# Designing a minibinder against a PIN family toxin

An aspartate on one of the target's helices faces a cluster of positively charged side chains in the starting binder. The target is the PIN family toxin component of a toxin-antitoxin system from a Chloroflexota bacterium, and the binder is a 90-residue miniprotein that lays its strands and loops against it. All structures and binding outcomes here are computed, and none comes from an assay.

Target sequence: MQIVLDTNVLISFLLSHGETISRILDAWAQDRFTLCLSPQILSEIRRVLEYPHLKSRIKPEEAQALLDNLSSDALLIEGTVTATGTTADPKDDIFIACALEAKADIIVSGDPHLVKIEHYGAVRIVTPAQFVEILRESQN

Starting binder: DRELVGVRVFGGGFRIKLRKLKKSPSYIVVFSIFNKDLFDKVYEEAEEYIKLAEETSISGLRVDIRLTKEEAIELFNKLVKFVEEYLASQ

Folding the sequences together gives this model.
């Protein structure tokens, strides 16, 4: 099962260590799914982490550990597919683009505008809470 | 290239892993611990094996240690036990 995580899901974890996202990261560590990344998503994560209001609230060593885990353990695709203009927010097009190139099964996002799409071709778009439920059902 | 043979998670993606390499008899012990104080204590517990390692990669709060099968299994079990005992004492 191949998954794309919205940047904001990862940032939300660094801010709050919320239980829902913690369960997703634990499942990833256990190889229960493959996390797909593109160079464009990785750049977005790095850029957002430099915002002054986030930088003051996020421990730098935790941000670095997240980036190191992504670099070491995620499936980094080449990033040659573009999806410009596919969503109402151009920043969300990078997640669609990555999912199409990686042939991902699911995009996990907390953004209502993305989740409202429900499906883009064969790709499902779900909330973190919905994804935790999918993980529970696939535990068999 | 790698097979997950053992894993212990501690919440939030904190993990200790044991991976078998497919193209080498070596194993890799990985720990990634999103708490600096605990990371430093775990690093101290691993130091003797790091000195024996064929290769060690250290970046942020993540360490990958390439060892023989026997060394890797010993270290994996040692670190898992250490963290479990540490957390139980909190």
């Amino acid at each position: 099962m191949q998954i794309v995580l919205d940047t904001n899901v990862l940032i939300s974890f660094l801010l709050s260590h919320g239980e829902t996202i913690s369960r997703i990261l634990d499942a990833w560590a256990q190889d229960r799914f493959t996390l797909c990344l593109s160079p464009q998503i990785l750049s977005e994560i790095r850029r957002v982490l430099e915002y002054p209001h986030l930088k003051s609230r996020i421990k730098p060593e935790e941000a670095q550990a997240l980036l190191d885990n992504l670099s070491s353990d995620a499936l980094l695709i080449e990033g040659t597919v573009t999806a410009t203009g596919t969503t109402a927010d151009p920043k969300d097009d990078i997640f669609i683009a990555c999912a199409l190139e990686a042939k991902a099964d699911i995009i996990v996002s907390g953004d209502p505008h993305l989740v409202k799409i429900e499906h883009y071709g064969a790709v499902r778009i779900v909330t973190p809470a919905q994804f935790v439920e999918i993980l529970r059902e696939s535990q068999n | 290239d790698r097979e997950l043979v053992g894993v212990r998670v501690f919440g939030g993606g904190f993990r200790i892993k044991l991976r078998k390499l497919k193209k080498s008899p070596s194993y890799i012990v990985v720990f990634s611990i999103f708490n600096k104080d605990l990371f430093d204590k775990v690093y101290e517990e691993a130091e003797e094996y790091i000195k024996l390692a064929e290769e060690t990669s250290i970046s942020g709060l993540r360490v990958d240690i390439r060892l023989t099968k026997e060394e890797a299994i010993e270290l994996f079990n040692k670190l898992v036990k250490f963290v479990e005992e540490y957390l139980a004492s909190q």

Every mutation is in the binder. Each mutant is built on and compared with the template, meaning the best design so far.

## The binder's sheet and the F34 loop

How does R62V stack up against the template on predicted binding? Far behind it. The binder's R62, on strand 5, hydrogen-bonds to the target's N69 and forms a salt bridge with its D73. Valine's short hydrocarbon side chain can do neither, which probably explains why the mutant has no reliable modelled placement on the target.

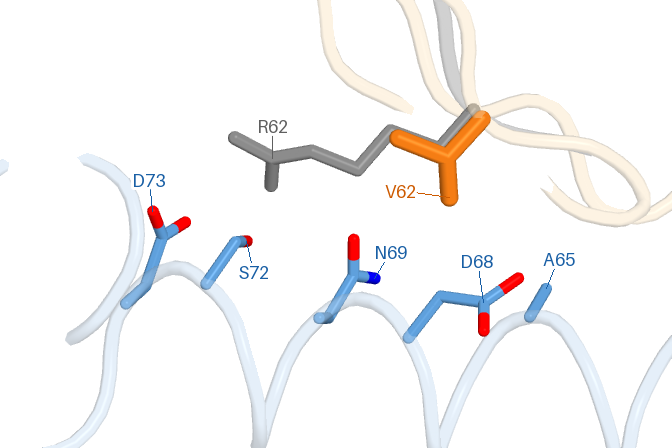
R62V near the target's N69 and D73, with the old side chain in gray, the new one in orange and target residues in blue. Here and below, any dashes link polar atoms that lie close in one sampled model; the discussion ignores those that don't recur across predictions.

Is predicted binding weaker or stronger with V9F? Much weaker. The binder's V9, on strand 1, rests against the target's D26 and Q30. With phenylalanine there, the complex cannot be modelled with confidence, so the new contacts are unknown. The ring may be too bulky for the space.

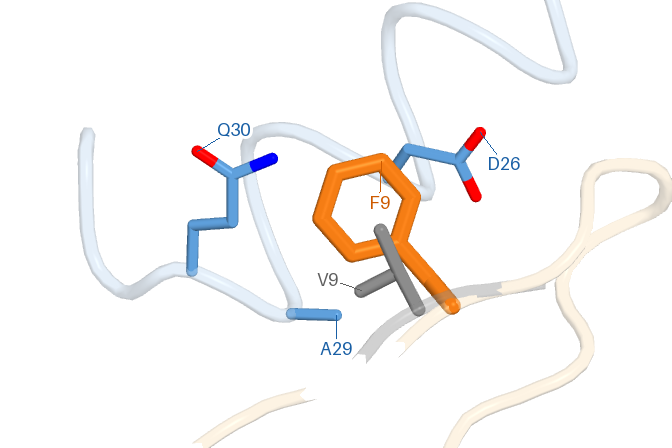
V9F with the target's D26, A29 and Q30.

Could you tell whether F34L improves the predicted affinity? It does not; the prediction holds about steady. From its loop, the binder's F34 reaches the target's F13, E62, A65 and L66, whereas leucine keeps only E62. The binder's K17 also trades its contact with the target's A29 for a salt bridge to D31. That might compensate, or the ring may contribute less than its reach suggests.

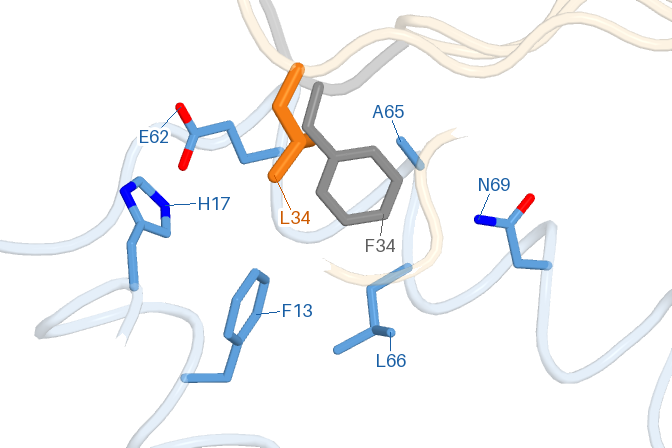
F34L with the target's F13, E62, A65 and L66.

Is modelled binding worse or better with R15F? Better, and this mutant becomes the template. The binder's R15, on strand 2, lies against the target's A29 and N69 and pairs with its D73. Phenylalanine gives up the salt bridge but keeps the other contacts. A nonpolar side chain probably suits the methyl group of A29, and D73 still has the binder's K17 and R62 as partners.

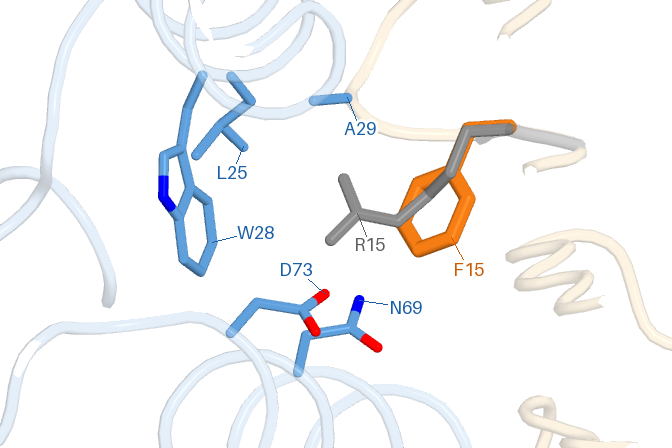
R15F with the target's L25, W28, A29, N69 and D73.

## The binder's loops and neighbouring strands

Does G60A raise predicted binding? It does, and it joins R15F in the template. The binder's loop residue G60 only grazes the target's E61, Q64 and D68. Alanine settles against Q64 and A65, and its backbone hydrogen-bonds to D68.

Nearby, the binder's L61 picks up the target's E62, although the binder's G12 loses its backbone hydrogen bond to D26 and its F15 leaves N69. The added methyl group plausibly fills a small gap and steadies the loop.

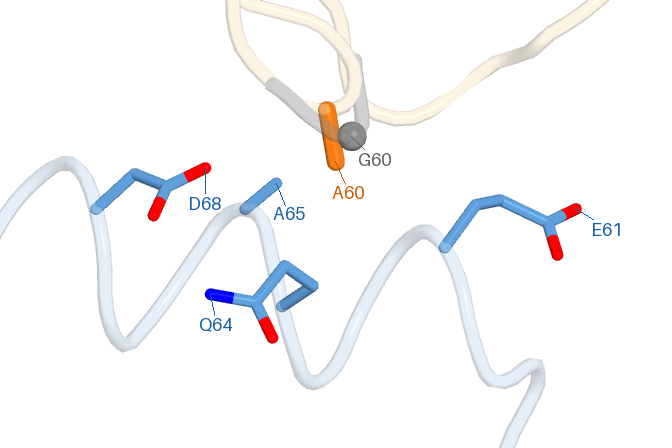
G60A with the target's E61, Q64, A65 and D68.

Where does L4M stand against the template in computed binding? Roughly level. Leucine and methionine at this strand 1 position both lean on the target's Q30 and D31. They are similar in size and both nonpolar, so either seems to serve. The template keeps L4.

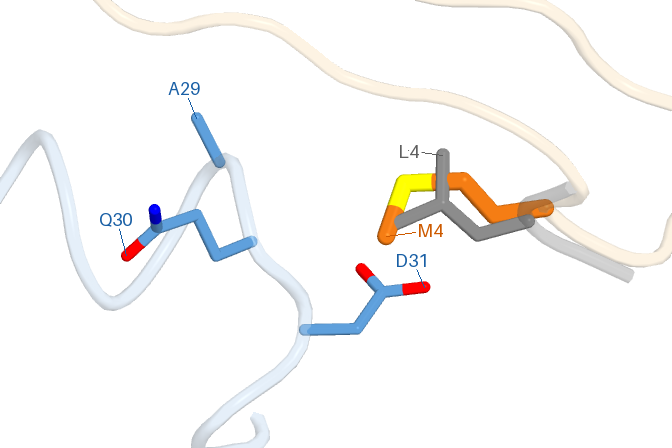
L4M with the target's A29, Q30 and D31.

Weaker or stronger, by prediction: the binder with L61A? Neither, so leucine stays. The binder's L61 lies across the target's E61, E62 and A65, while alanine reaches only A65. The binder's F34 also loses the target's F13 and L66, and its A60 loses Q64.

In exchange, the binder's G12 regains its hydrogen bond to the target's D26, and its F15 returns to N69. The binder may shift slightly, with gains offsetting losses.

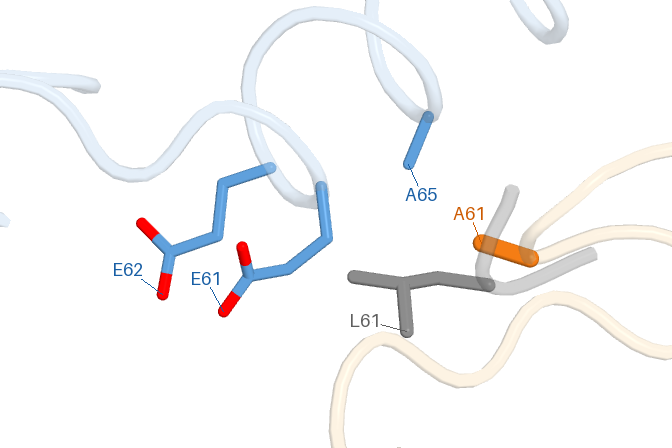
L61A with the target's E61, E62 and A65.

Would you expect S59D to improve affinity? Predicted affinity drops. The binder's S59, on strand 4, touches the target's D68 and hydrogen-bonds to it. Aspartate still touches D68 but replaces that bond with a close pair of negative charges. Repulsion is the likely cost, and the mutation is set aside.

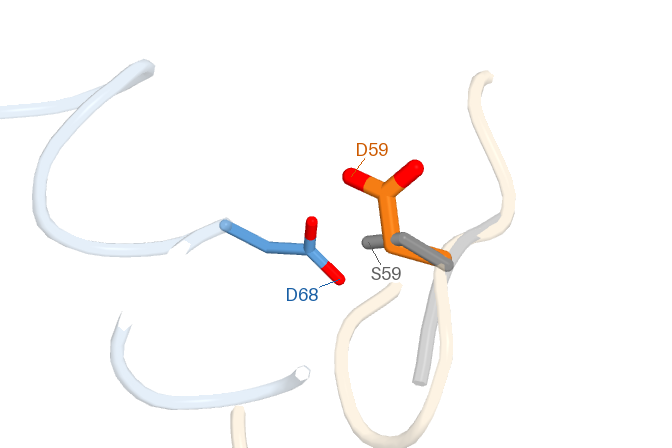
S59D beside the target's D68.

Is binding predicted to be worse or better with G12N? Better, so the template now carries R15F, G60A and G12N. In the previous template, the backbone of the binder's loop residue G12 hydrogen-bonds to the target's S22. Asparagine loses that bond and only brushes the target's F13, H17 and S22. These contacts do not explain the gain, though an effect on the loop's shape is possible.

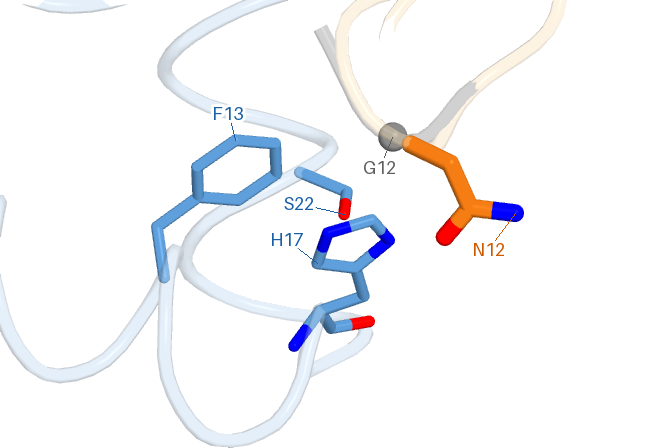
G12N with the target's F13, H17 and S22.

## The binder's helices and strand 4

Can you say whether I73E raises computed binding? It doesn't; the prediction is essentially flat. This position is on the binder's helix 2, where neither isoleucine nor glutamate keeps contact with the target. The new charge has no evident partner across the interface, and I73 stays.

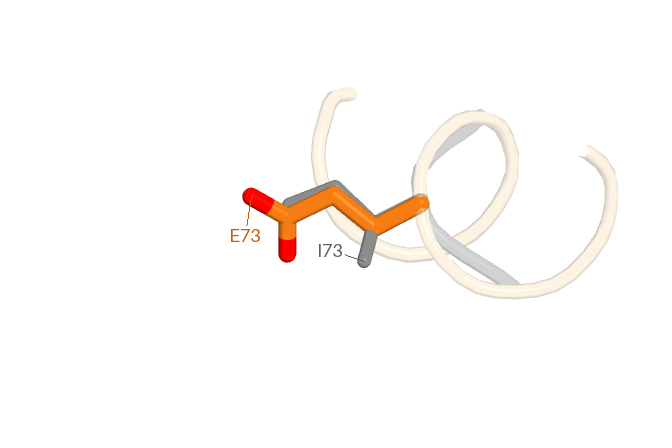
I73E, with no target residue close enough to be drawn.

How does T56V compare with the template on modelled binding? About level. On the binder's strand 4, valine replaces threonine's hydroxyl with a methyl group and keeps its branched shape. Neither residue touches the target consistently, which fits the outcome, and T56 is retained.

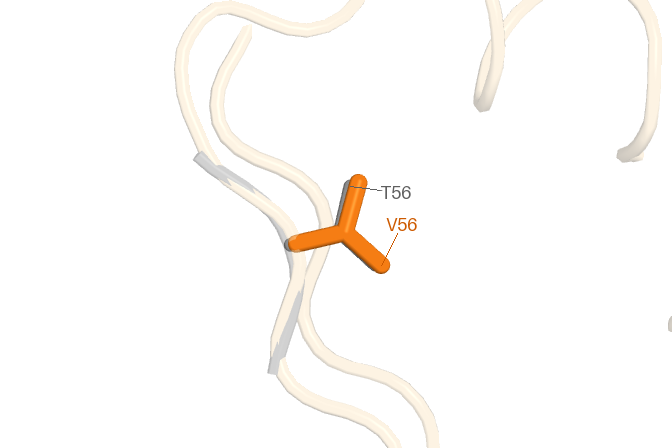
T56V, with no target residue near enough to show.

Does E48D make predicted binding weaker or stronger? Neither. The mutation shortens a side chain on the binder's helix 1 while preserving its negative charge. There is no lasting target contact before or after, and the template keeps E48.

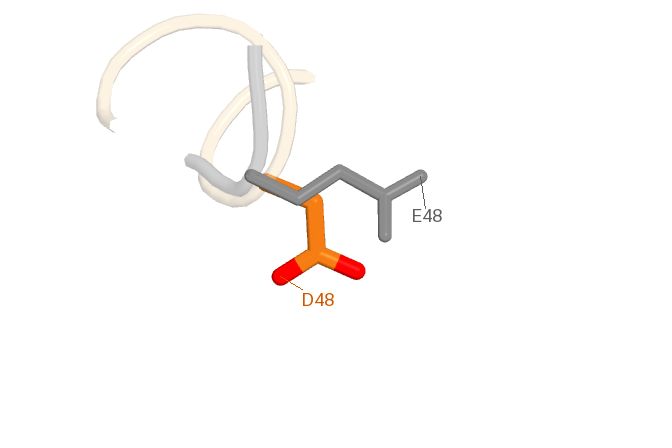
E48D, with no target residue within drawing range.

## Opposite the target's A29 and its helical stretch from E61 to D73

Could you tell whether F15I improves the computed affinity? No, it is predicted to stay about the same, and F15 remains. Phenylalanine and isoleucine both cover the target's A29. In the mutant, the binder's N12 gains a backbone hydrogen bond to the target's H17, its F34 reaches L14 and its K36 meets E61, with no net benefit. Taken with R15F, this suggests that position 15 favors nonpolar bulk without needing a ring.

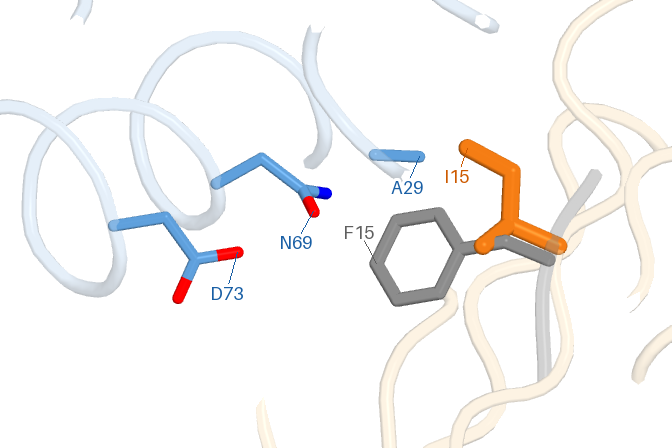
F15I with the target's A29, N69 and D73.

Is predicted binding worse or better with A60Y? Worse, so alanine stays. Tyrosine keeps the backbone hydrogen bond to the target's D68 and the contact with Q64, but exchanges A65 for the target's E61. The binder's F15 also regains the target's N69. Since alanine outperforms both glycine and tyrosine, the space by A65 seems to fit a methyl group better than a large ring.

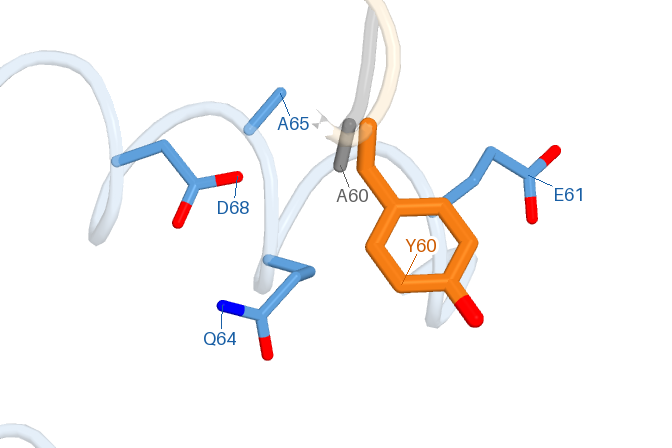
A60Y with the target's E61, Q64, A65 and D68.

Does S32V raise modelled binding? It doesn't; the prediction falls, and serine is kept. The binder's S32, on strand 3, hydrogen-bonds to the target's N69, whereas valine can only press against it. The binder's K17 gains a hydrogen bond to the backbone of the target's A29, apparently too little to compensate. The amide of N69 probably prefers a polar partner here.

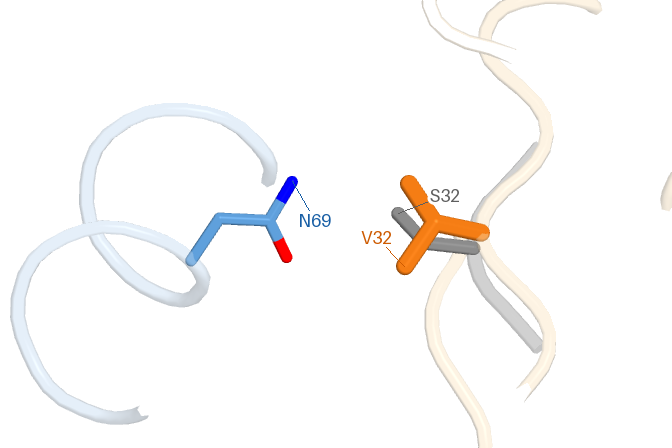
S32V beside the target's N69.

How does R62E measure up to the template on predicted binding? Far behind it. Glutamate loses arginine's hydrogen bond to the target's N69 and turns the salt bridge with D73 into a meeting of like charges. New contacts from the binder's K17 to the backbone of the target's A29, and from its K36 to the target's E61, do not rescue it. Neutral valine also does badly here, so losing arginine's interactions probably matters even without repulsion.

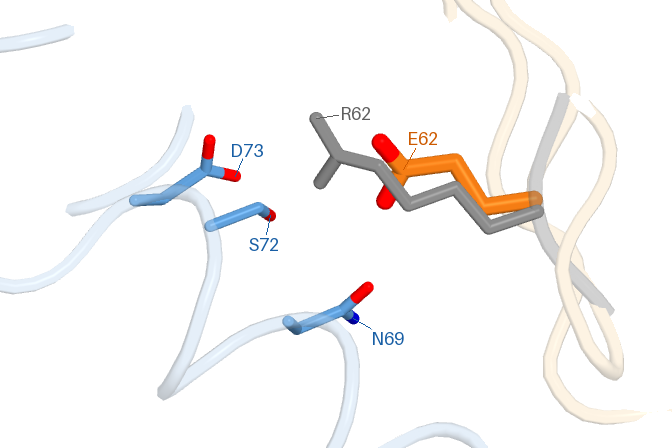
R62E with the target's N69, S72 and D73.

Weaker or stronger in the model: the binder with L61H? Much weaker, and the template is unchanged. Histidine keeps leucine's contacts with the target's E61 and A65 and hydrogen-bonds to the backbone of that E61, but loses the target's E62. The binder's F34, S59 and A60 lose their packing against the target's L66, D68 and Q64, respectively. Meanwhile, its F15 regains N69 and its K17 bonds to the backbone of A29.

Alanine is tolerated here despite similar losses, so the contacts alone do not explain the large drop. A rigid, polar ring may sit poorly against this helix.

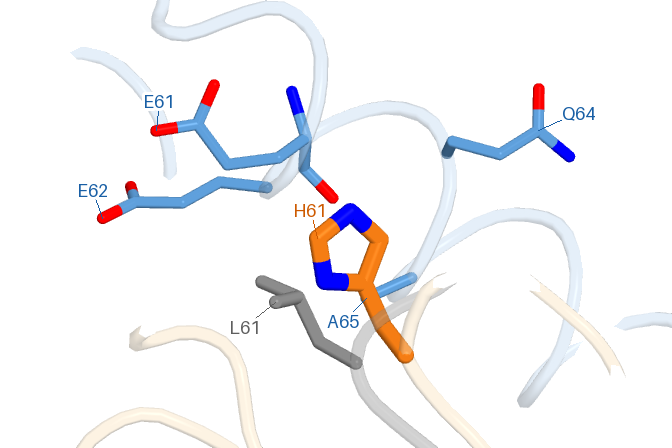
L61H with the target's E61, E62, Q64 and A65.

## The complete interface

The best design overall carries G12N, R15F and G60A. It is predicted to bind far better than the starting binder, and its interface is modelled with confidence.

Final binder: DRELVGVRVFGNGFFIKLRKLKKSPSYIVVFSIFNKDLFDKVYEEAEEYIKLAEETSISALRVDIRLTKEEAIELFNKLVKFVEEYLASQ

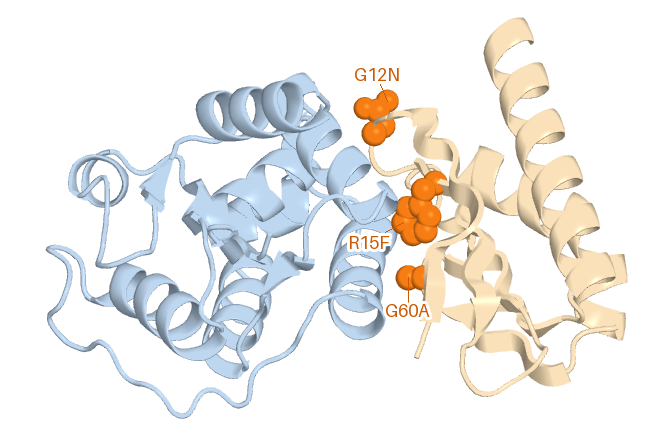
The whole final complex, with the target in pale blue, the binder in pale orange and the side chains that differ from the start as orange spheres.

## What the target wants from a binder

The predictions favor polar partners for the target's N69 and D73. At binder position 62, arginine serves both, and valine or glutamate is very costly. At position 32, serine's hydrogen bond to N69 does better than valine's packing. The binder's K17 also pairs with D73, though it is never mutated.

Around the target's A29 and Q30, the predictions favor nonpolar side chains of suitable size: phenylalanine or isoleucine at binder position 15, leucine or methionine at 4, and valine rather than phenylalanine at 9.

Along the target's E61 to D68, they favor serine over aspartate at binder position 59, alanine over glycine or tyrosine at 60, and leucine or alanine over histidine at 61. Position 34 accepts phenylalanine or leucine. Asparagine is preferred to glycine at 12 for unclear reasons, while the changes at 48, 56 and 73, away from the target, make little difference.

The models argue against negative charge beside the target's D68 or D73, against losing the hydrogen bonds to its N69, and against rings at binder positions 9, 60 and 61.